# Shaping a helical minibinder against MJ0175

Let's begin with an arginine. It sits on a helix of MJ0175, an uncharacterized protein from Methanocaldococcus jannaschii, where a long hydrophobic strip gives way to more polar ground. Our binder, a two-helix protein of 94 residues, reaches it with both helices.

Target sequence: MYKQILTIGYIKFLVVAMDELNYLINYLANKDSVREEILKLSREITRDCAMLIRKIHKSDDKDEFKDKLNEISEKIKKLNSLATFPEFVGYLSTPQQEFVEALSLYMIKFDNKIPSFKELDFIKEENYILGLADVIGELRREVLEAMKNDNLAEVERYFKFMEDLYEFLMNFDYYHVVDNLRRKQDISRGILEKTHGDIVTFIQNLKLREHLKRVQIGLSQE

Starting binder: MSPLEQIRAQIAKLRRQRRKLQRIRARVRAEMRELREARIAARADEDQAGRAGRGEVDERVDEPWVEELSRAYALIERVLRGAEAEARELERDS

Folding the sequences together gives this model.
């Protein structure tokens, strides 16, 4: 008698538990689909930014990139709208940082300025800061390219941006973004020190070549 | 339908749900492992070259999702173990 009553009670409990589990599993499966959509778009944005950065280094045509930059910004806004679950907000970080890096390289190269945070209301502050940190390495590439072309003015212009960006980074409180920001600050300092040494060598080489040129001209005119 | 048959039907459903959840979780864990390996390789290259890492993906962003899936998995396991134990009791009595 008691065992049969307890068994019937257990079966009623199990049916109710199954309804709750079915709801939970369907919820998680749908949430997984949202996650996959976010990741697909995130990878697309990251790839677009990486290709854009590479092309910006190689091209002097300012107008080539405007449509693509606008396209990527719309993709980030779409990406942000997909992140309806709070625990998926972290997936937005890489694409936002990559976009800030690409946009900053473009604006530094062609507009001689850094984008302001207030113009980027679809970018989180931490991703703006970390994206700017990443652009320092790309500016070293521009410095080295300017050296290859004996363009001292551009060497000094890009290095000034590297210095200004590094100084900007050093104003931020480590306690809020400790692991990523501190690592990027350390790497950026190393990049600045290495680039400064390269510039010193470059300038001394220019001076030596100019002196040798004057000696050579003097000998020919005699 | 007998009590035993009812419980066995629910056990079959629970096992299907457990498999569905484990497939999702296993896929995410595999993705995390691949990203971790890529991050370690990128940081090793970065350290050697003295360059800032470029757009590095941190596999730890998936940790809250894996934890949520794991909590759901544990819940299914508890309900399944209870149902299996009850089925064994009824089988002994039949």
């Amino acid at each position: 008698m008691y065992k049969q009553i307890l068994t019937i009670g257990y079966i009623k409990f199990l049916v109710v538990a199954m309804d709750e589990l079915n709801y939970l599993i369907n919820y998680l499966a749908n949430k997984d689909s949202v996650r996959e959509e976010i990741l697909k778009l995130s990878r697309e944005i990251t790839r677009d930014c990486a290709m854009l950065i590479r092309k910006i280094h190689k091209s002097d045509d300012k107008d080539e990139f405007k449509d693509k930059l606008n396209e990527i910004s719309e993709k980030i806004k779409k990406l942000n709208s997909l992140a309806t679950f709070p625990e998926f907000v972290g997936y937005l970080s890489t694409p936002q940082q990559e976009f800030v890096e690409a946009l900053s390289l473009y604006m530094i190269k062609f507009d001689n300025k850094i984008p302001s945070f207030k113009e980027l209301d679809f970018i989180k502050e931490e991703n703006y800061i970390l994206g700017l940190a990443d652009v320092i390495g790309e500016l070293r590439r521009e410095v080295l390219e300017a050296m290859k072309n004996d363009n001292l003015a551009e060497v000094e212009r890009y290095f000034k941006f590297m210095e200004d960006l590094y100084e900007f980074l050093m104003n931020f409180d480590y306690y809020h973004v400790v692991d990523n920001l501190r690592r990027k600050q350390d790497i950026s300092r190393g990049i600045l020190e290495k680039t400064h040494g390269d510039i010193v060598t470059f300038i001394q080489n220019l001076k030596l070549r100019e002196h040798l040129k004057r000696v050579q001209i003097g000998l020919s005119q005699e | 339908m007998s009590p035993l048959e009812q419980i066995r039907a629910q056990i079959a459903k629970l096992r299907r749900q457990r498999r569905k959840l484990q497939r999702i979780r296993a896929r995410v864990r595999a993705e995390m492992r691949e990203l971790r390996e890529a991050r370690i390789a990128a940081r090793a290259d970065e350290d050697q070259a003295g360059r800032a890492g470029r757009g590095e993906v941190d596999e730890r962003v998936d940790e809250p999702w894996v934890e949520e899936l794991s909590r759901a998995y544990a819940l299914i396991e508890r309900v399944l173990r209870g149902a299996e134990a009850e089925a064994r009791e009824l089988e002994r009595d039949s």

Every structure and every effect on binding here is computed, not measured.

That arginine is the target's Arg35. The strip includes target Tyr10, Ile11, Leu14, Met18, Leu21, Ile25 and Leu28, and beyond it lies a charged patch around target Glu98, Asp134, Arg183 and Lys184. We compare each mutant with the best so far, which we call the working design.

## Ile7Phe, Gln17Leu, Leu21Met and Glu86Phe

With Ile7Phe, Gln17Leu, Leu21Met and Glu86Phe, predicted binding is essentially unchanged. Binder Ile7 touches target Ile11, while phenylalanine also reaches Leu14, Val15 and Met18. Binder Met21 and Phe86 spread further too. But binder Leu17 gives up the hydrogen bond to target Asn22 and the pose shifts, so gains and losses may cancel. We keep the starting design.

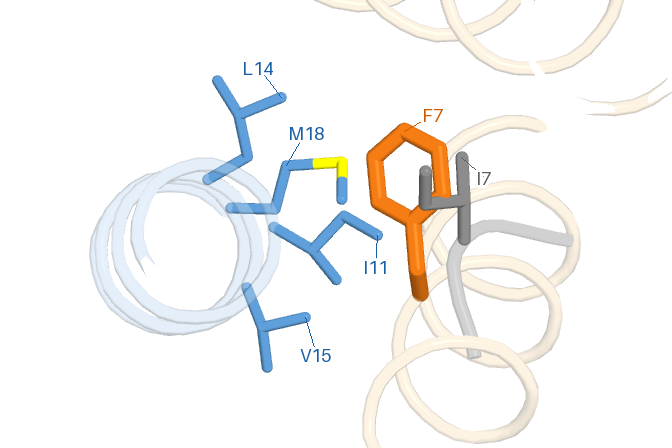
Ile7Phe, with the old binder overlaid on the new pose: old side chain gray, new one orange, and target Ile11, Leu14, Val15 and Met18 blue. Only one of the repeated predictions is pictured each time, with dashes for its possible hydrogen bonds; some don't hold up in repeat predictions, and the text doesn't count them.

## Gln17Trp and Glu31His

Gln17Trp and Glu31His, both in the first helix, raise predicted affinity. The tryptophan trades glutamine's hydrogen bond for broad contact with target Met18, Leu21, Asn22 and Ile25. The histidine replaces a salt bridge to target Arg35 with a hydrogen bond, touches Leu39 and Tyr91, and removes a negative charge near Glu36. Either better burial or less repulsion could be responsible. This becomes the working design.

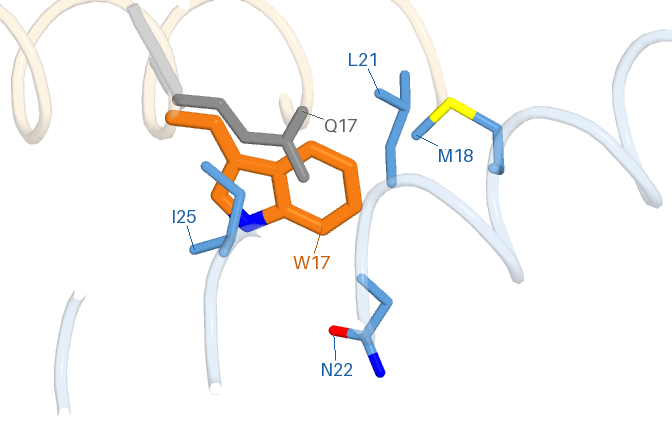
Gln17Trp beside target Met18, Leu21, Asn22 and Ile25.

## Gly53Asp, Arg54Lys and Glu86Met

Gly53Asp, Arg54Lys and Glu86Met leave predicted binding about where it is. Binder Asp53 makes a backbone hydrogen bond to target Lys184. Binder Lys54 keeps the salt bridge to target Glu101 and swaps Glu98 for Glu138, but approaches the positive Arg141. Binder Met86, like the glutamate, lies against target Tyr10. We carry nothing forward.

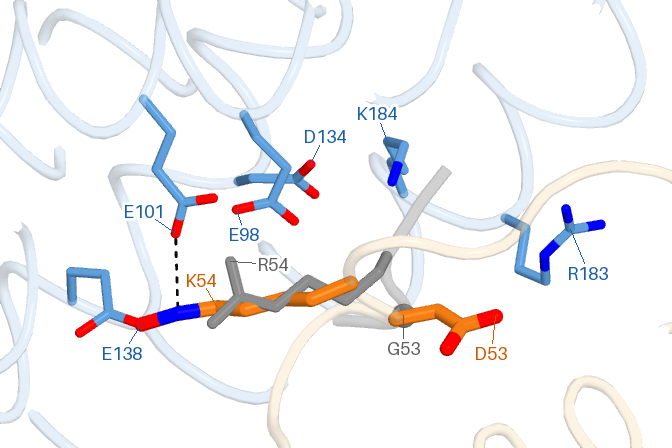
Arg54Lys and Gly53Asp among target Glu98, Glu101, Glu138 and Lys184.

## Arg54Lys and Asp62Glu

Now pair Arg54Lys with Asp62Glu, and predicted affinity hardly moves. Both changes conserve charge. The lysine again finds target Glu101 and Glu138, and the longer acid preserves the salt bridge to target Arg35 and the hydrogen bond to Tyr91. The working design stays.

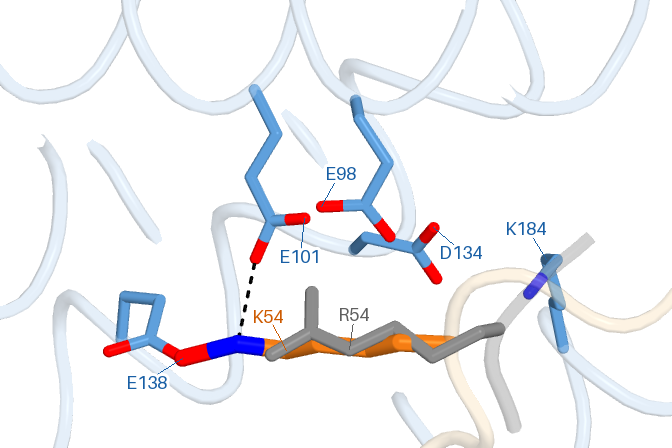
Arg54Lys near target Glu98, Glu101, Asp134 and Glu138.

## Arg54Trp, Trp65Lys, Ile76Asp and Val79Trp

For Arg54Trp, Trp65Lys, Ile76Asp and Val79Trp, predicted affinity is far lower. This mutant cannot be placed reliably, so we reason from the old contacts. Binder Trp65 covers target Leu28 and Phe88, while binder Ile76 and Val79 meet target Leu21. Putting charges into that greasy seam is plausibly costly, though we can't single out one change. We set them all aside.

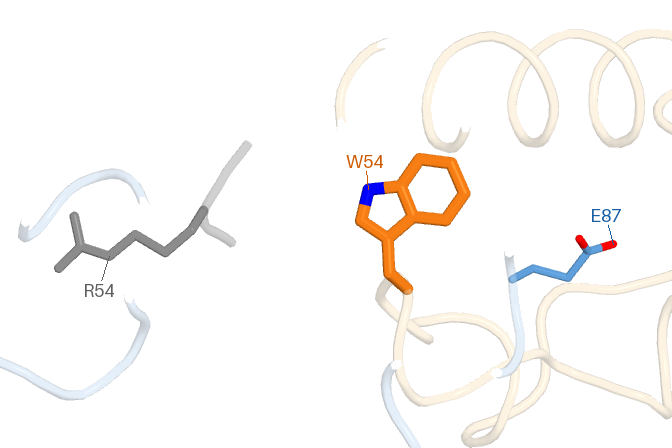
Arg54Trp with target Glu87, the old binder overlaid on the new pose.

## Gln10Ala, Gly55Leu and Glu86Met

Gln10Ala, Gly55Leu and Glu86Met improve predicted binding slightly. Binder Ala10 retains target Leu14 and Met18, binder Met86 retains target Tyr10, and the new leucine has no consistent partner. Those contacts explain little. Perhaps alanine and leucine steady their helices, since both generally favor that shape. All three changes enter the working design.

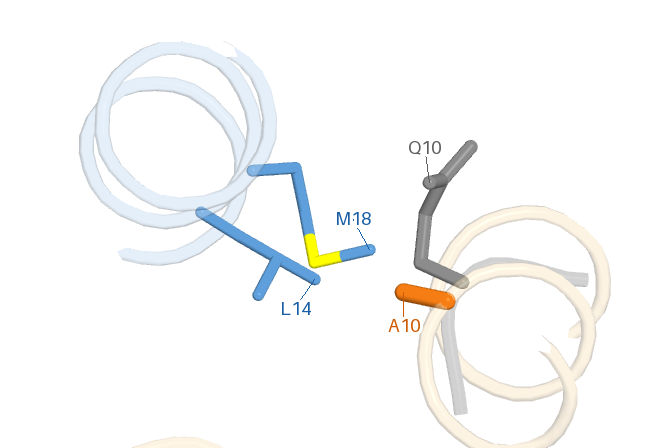
Gln10Ala beside target Leu14 and Met18.

## Gln6Trp, Arg54Ala, Val57Ser and Asp93Trp

Take Gln6Trp, Arg54Ala, Val57Ser and Asp93Trp together, and predicted binding holds level. Notice what goes: binder Arg54's salt bridges to target Glu98, Glu101 and Asp134, and binder Asp93's to target Lys3. Meanwhile binder Trp6 covers more of the strip, and the serine hydrogen-bonds to target Gly90 and Ser93. Either these compensate or the bridges are worth little. We keep the working design.

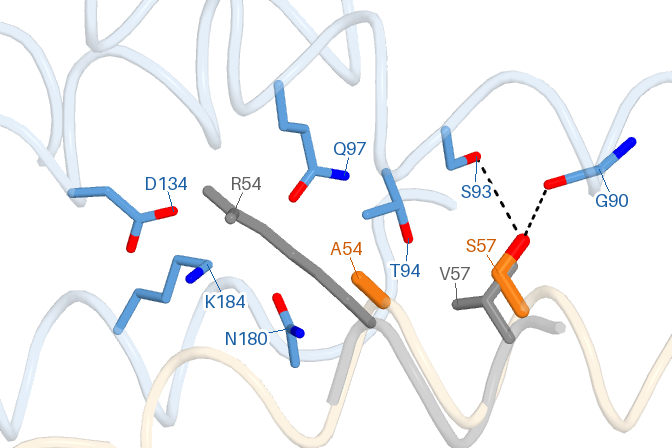
Arg54Ala and Val57Ser near target Gly90, Ser93, Thr94 and Asp134.

## Lys13Gln, Arg54Lys, Asp58Thr and Met86Phe

Lys13Gln, Arg54Lys, Asp58Thr and Met86Phe make no real difference to predicted affinity. Binder Gln13 still touches target Met18, and the new lysine pairs with the same acids as arginine. The threonine picks up target Tyr91. The phenylalanine adds target Thr7, which binder Leu90 loses. It looks like an even exchange, and we don't adopt it.

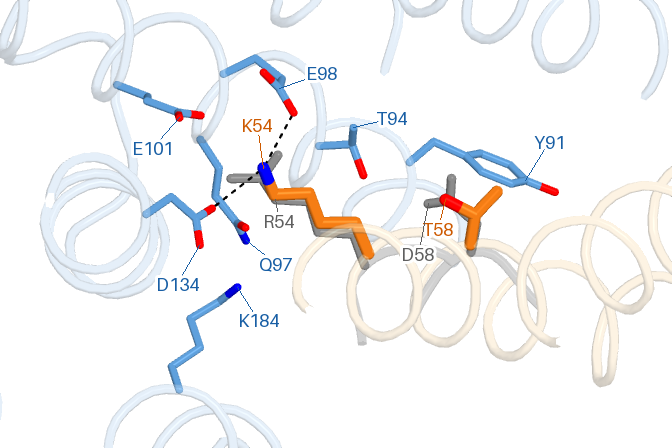
Arg54Lys and Asp58Thr with target Tyr91, Glu98, Glu101 and Asp134.

## Gln6Ile, Ala10Phe, Val28Tyr and Arg54Tyr

With Gln6Ile, Ala10Phe, Val28Tyr and Arg54Tyr, predicted binding is sharply reduced. Binder Val28 rests against target Arg35; tyrosine only grazes it, and binder His31 loses its hydrogen bond there. Binder Tyr54 replaces salt bridges with hydrogen bonds, binder Ile6 scarcely reaches target Ile11, and binder Phe10 adds target Val15. Bulk beside the target's arginine is one suspect among several. The working design stands.

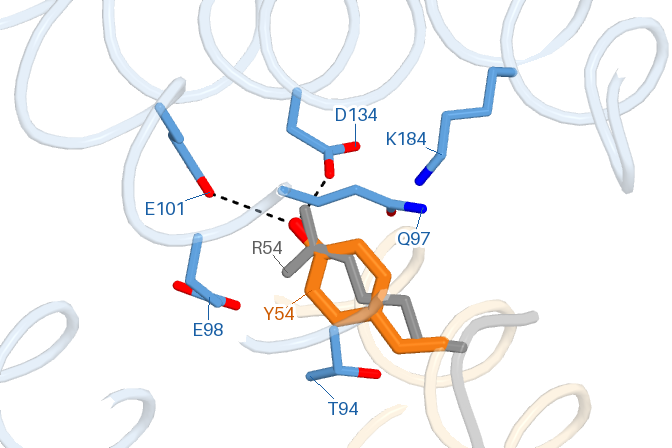
Arg54Tyr among target Thr94, Gln97, Glu98, Glu101 and Asp134.

## Arg27Tyr, Gly53Asn, Arg54Glu and Val79Met

Arg27Tyr, Gly53Asn, Arg54Glu and Val79Met give much the same predicted affinity. The tyrosine forfeits salt bridges to target Asp32 and Glu36. The glutamate faces like charges at target Glu98 and Asp134, but pairs with Lys184. Possibly offsetting the costs, the asparagine hydrogen-bonds to target Asn180 and Arg183, and the methionine reaches target Phe13 and Ala17. None is retained.

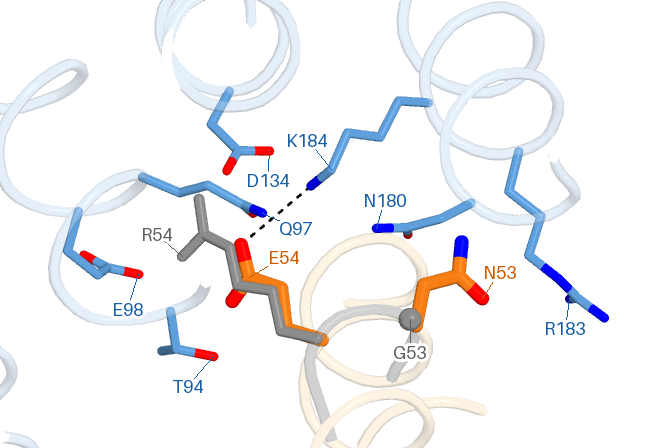
Arg54Glu and Gly53Asn near target Glu98, Asp134, Asn180, Arg183 and Lys184.

## Ala49Gln, Gly50Ser, Gly53Asp and Arg54Lys

Combine Ala49Gln, Gly50Ser, Gly53Asp and Arg54Lys, early in the second helix, and predicted binding is improved. Binder positions 49 and 50 go from glancing contact to definite partners: glutamine lies against target Ile187, and serine hydrogen-bonds to target Asp134 and Lys184. The aspartate forms a salt bridge with target Arg183, while the lysine keeps those with target Glu98 and Asp134.

We have seen Gly53Asp and Arg54Lys in an earlier mutant without a gain, which suggests that the other two changes, or the combination, matter. All four join the working design.

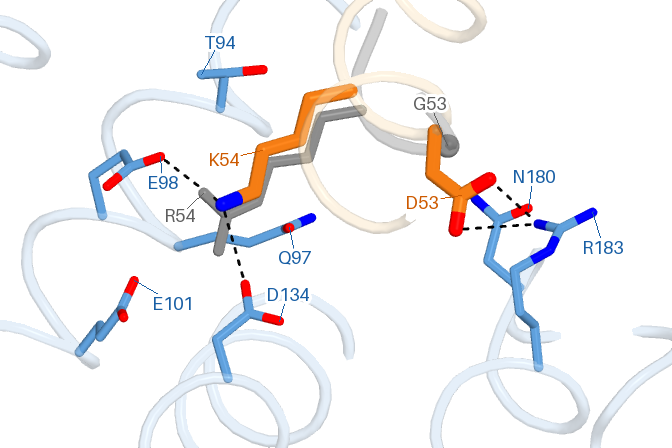
Arg54Lys and Gly53Asp with target Glu98, Asp134, Asn180 and Arg183.

## Val57Ser and Leu75Val

After Val57Ser and Leu75Val, predicted binding is effectively unchanged. Either side chain at binder position 57 only brushes target Gly90 and Ser93. The shorter Val75 largely withdraws from target Leu21, so that contact seems dispensable. We leave the working design alone.

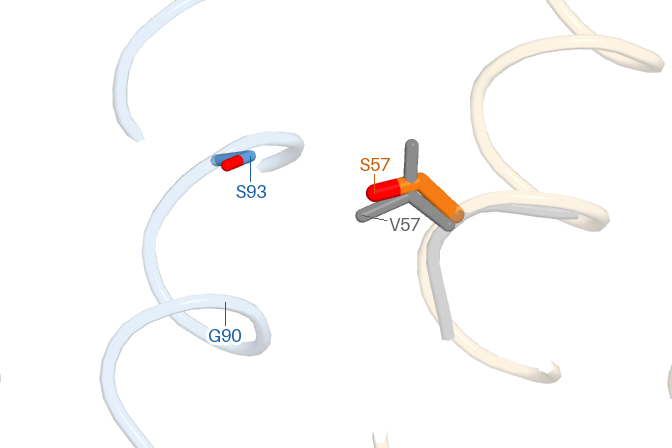
Val57Ser beside target Gly90 and Ser93.

## Val28Trp and Glu68Trp

Val28Trp and Glu68Trp send predicted affinity far lower. Binder Trp28 finds target Asp32, Arg35 and Phe88, but binder His31 loses its hydrogen bond to that arginine, and binder Trp65 loses target Leu28. Binder Trp68 makes no lasting contact, giving up glutamate's salt bridge to target Lys31. Again a large ring at position 28 accompanies a steep fall, suggesting crowding, although the lost bridge may contribute. We keep neither.

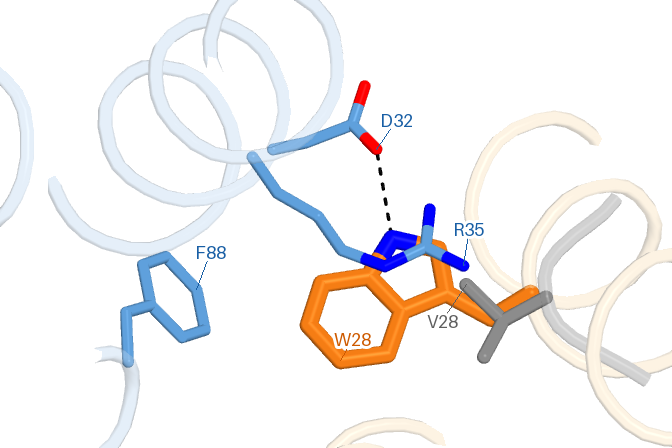
Val28Trp among target Asp32, Arg35 and Phe88.

## Gln6Phe, Ile7Asn, Trp65Asn and Met86Leu

The mutant carrying Gln6Phe, Ile7Asn, Trp65Asn and Met86Leu has reduced predicted binding. Binder Trp65 spans target Leu28, Lys31, Asp32, Arg35 and Phe88; asparagine holds only Phe88. Binder Asn7 loses most of isoleucine's contact with target Tyr10 and Ile11. The lost nonpolar burial probably outweighs the wider reach of binder Phe6 and Leu86. We stay with the working design.

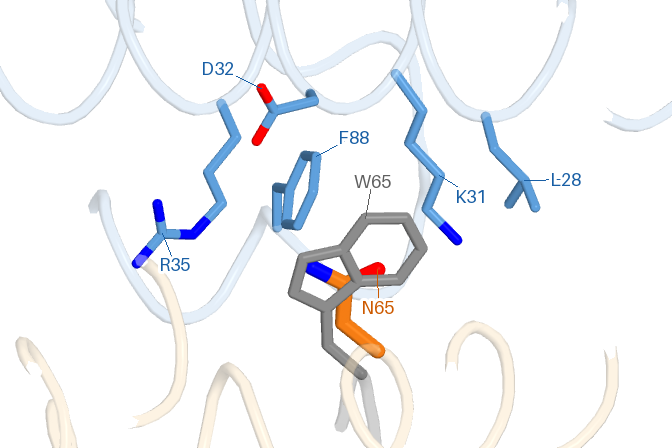
Trp65Asn with target Leu28, Lys31, Asp32, Arg35 and Phe88.

## Ala10Phe, Trp65Val and Ala83Trp

Ala10Phe, Trp65Val and Ala83Trp leave predicted affinity about equal. The valine hardly reaches the target, and the phenylalanine touches only target Met18. Binder Trp83, however, spreads over target Ile11, Leu14, Val15 and Met18, where alanine offers just a backbone hydrogen bond to Tyr10. New burial there may repay the loss at binder position 65. These changes aren't kept.

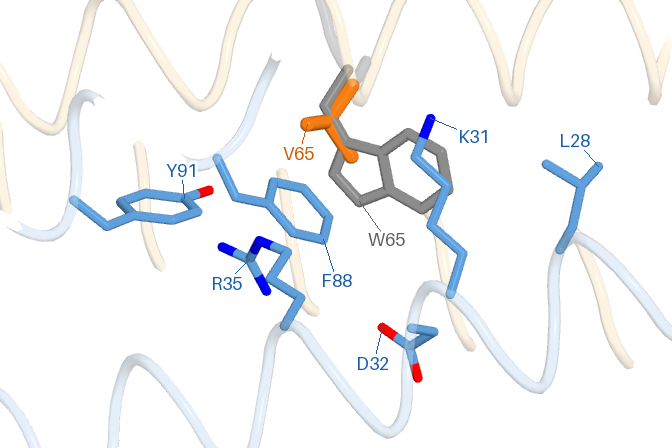
Trp65Val near target Leu28, Arg35, Phe88 and Tyr91.

## Val79Phe and Met86Val

With Val79Phe and Met86Val, we see no appreciable shift in predicted binding. The phenylalanine extends from target Leu21 to Phe13, Leu14 and Ala17, and the new valine adds target Thr7 and Ile11. Binder Pro3 loses those same two partners, so contact may simply be redistributed. The working design remains.

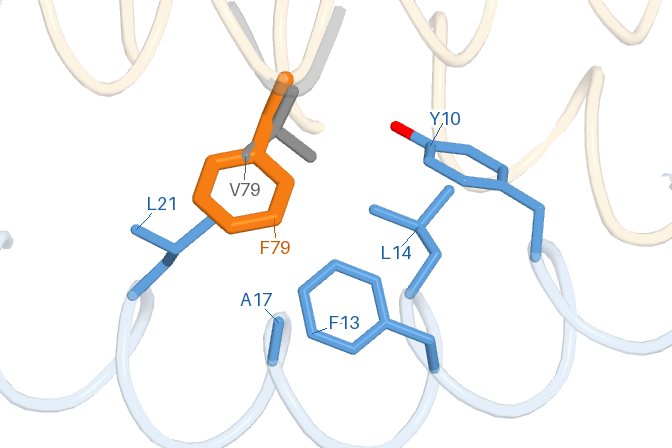
Val79Phe beside target Tyr10, Phe13, Leu14, Ala17 and Leu21.

## Lys13Tyr, Lys20Phe and Val57Gln

Lys13Tyr, Lys20Phe and Val57Gln are roughly neutral for predicted affinity. The tyrosine inherits target Met18, and the glutamine stays at the margin. The phenylalanine settles onto target Ile25 and Ala29, which lysine only skims; the contacts don't tell us why that brings no gain. We move on without them.

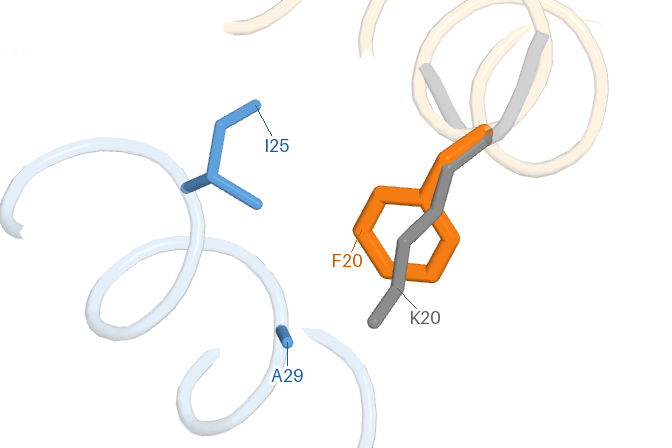
Lys20Phe beside target Ile25 and Ala29.

## Ala10Gln, Trp17Lys, Ala41Arg and Lys54Arg

For Ala10Gln, Trp17Lys, Ala41Arg and Lys54Arg, predicted affinity is slightly lower. Binder Lys17 keeps target Met18 and hydrogen-bonds to Asn22, but lets go of the target's Leu21 and Ile25, a plausible cost. Binder Gln10 keeps alanine's partners, binder Arg41 has no stable one, and binder Arg54 regains target Glu101. Nothing carries forward.

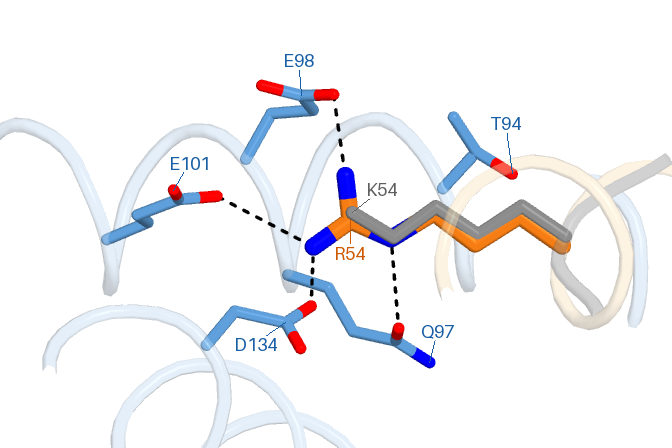
Lys54Arg among target Thr94, Gln97, Glu98, Glu101 and Asp134.

## Trp17Tyr, Arg60Ala and Val61Thr

Trp17Tyr, Arg60Ala and Val61Thr leave predicted binding about the same. The tyrosine loses target Met18 but still covers the target's Leu21 and Ile25 and hydrogen-bonds to Asn22, so another aromatic ring appears to serve. The threonine preserves valine's contacts with target Phe88, Gly90 and Tyr91, and binder position 60 has no regular partner either way. The working design holds.

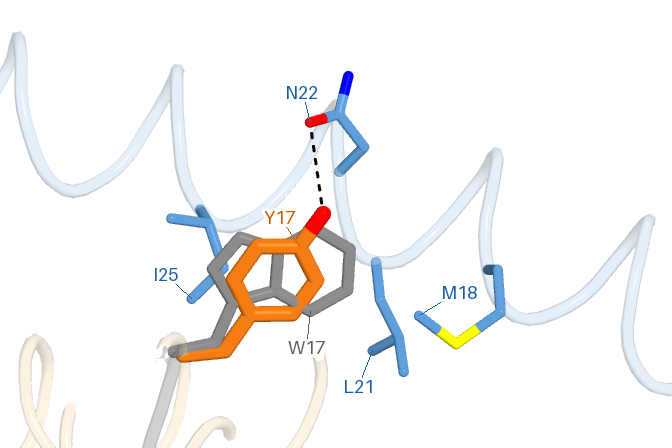
Trp17Tyr beside target Met18, Leu21, Asn22 and Ile25.

## What this target wants

The best design in the series carries Gln10Ala, Gln17Trp, Glu31His, Ala49Gln, Gly50Ser, Gly53Asp, Arg54Lys, Gly55Leu and Glu86Met. Its predicted affinity is far higher than the starting design's, and its interface is modelled with confidence.

Final sequence: MSPLEQIRAAIAKLRRWRRKLQRIRARVRAHMRELREARIAARADEDQQSRADKLEVDERVDEPWVEELSRAYALIERVLRGAEAMARELERDS

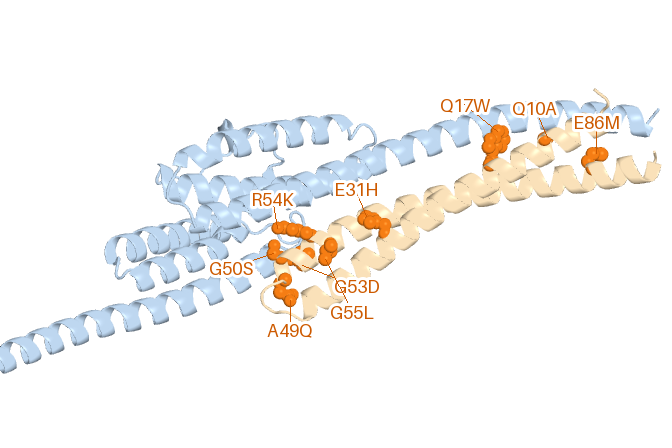
The final complex, target pale blue and binder pale orange, with side chains that differ from the start as orange spheres.

So what do the predictions favor? Since the changes come in groups, our answers are inferences. Along the hydrophobic strip, they favor an aromatic ring at binder position 17, covering target Leu21 and Ile25, with nonpolar support at binder positions 7 and 76. Tryptophan suits binder position 65, although burial elsewhere may substitute for it.

Around target Arg35, they favor a compact valine at binder position 28, histidine at 31 and an acid at 62, with binder Glu68 paired to target Lys31. At the charged patch, they favor polar partners: binder Gln49, Ser50 and Asp53. Binder position 54 is more forgiving, with lysine, arginine, alanine and even glutamate appearing in designs that hold their predicted affinity.

The predictions argue against large rings at binder position 28, and possibly at 54 and 68, and against charged or small polar side chains in the hydrophobic seam. They also give us little reason to keep adding bulk along the strip, where extra contact often leaves predicted binding unchanged.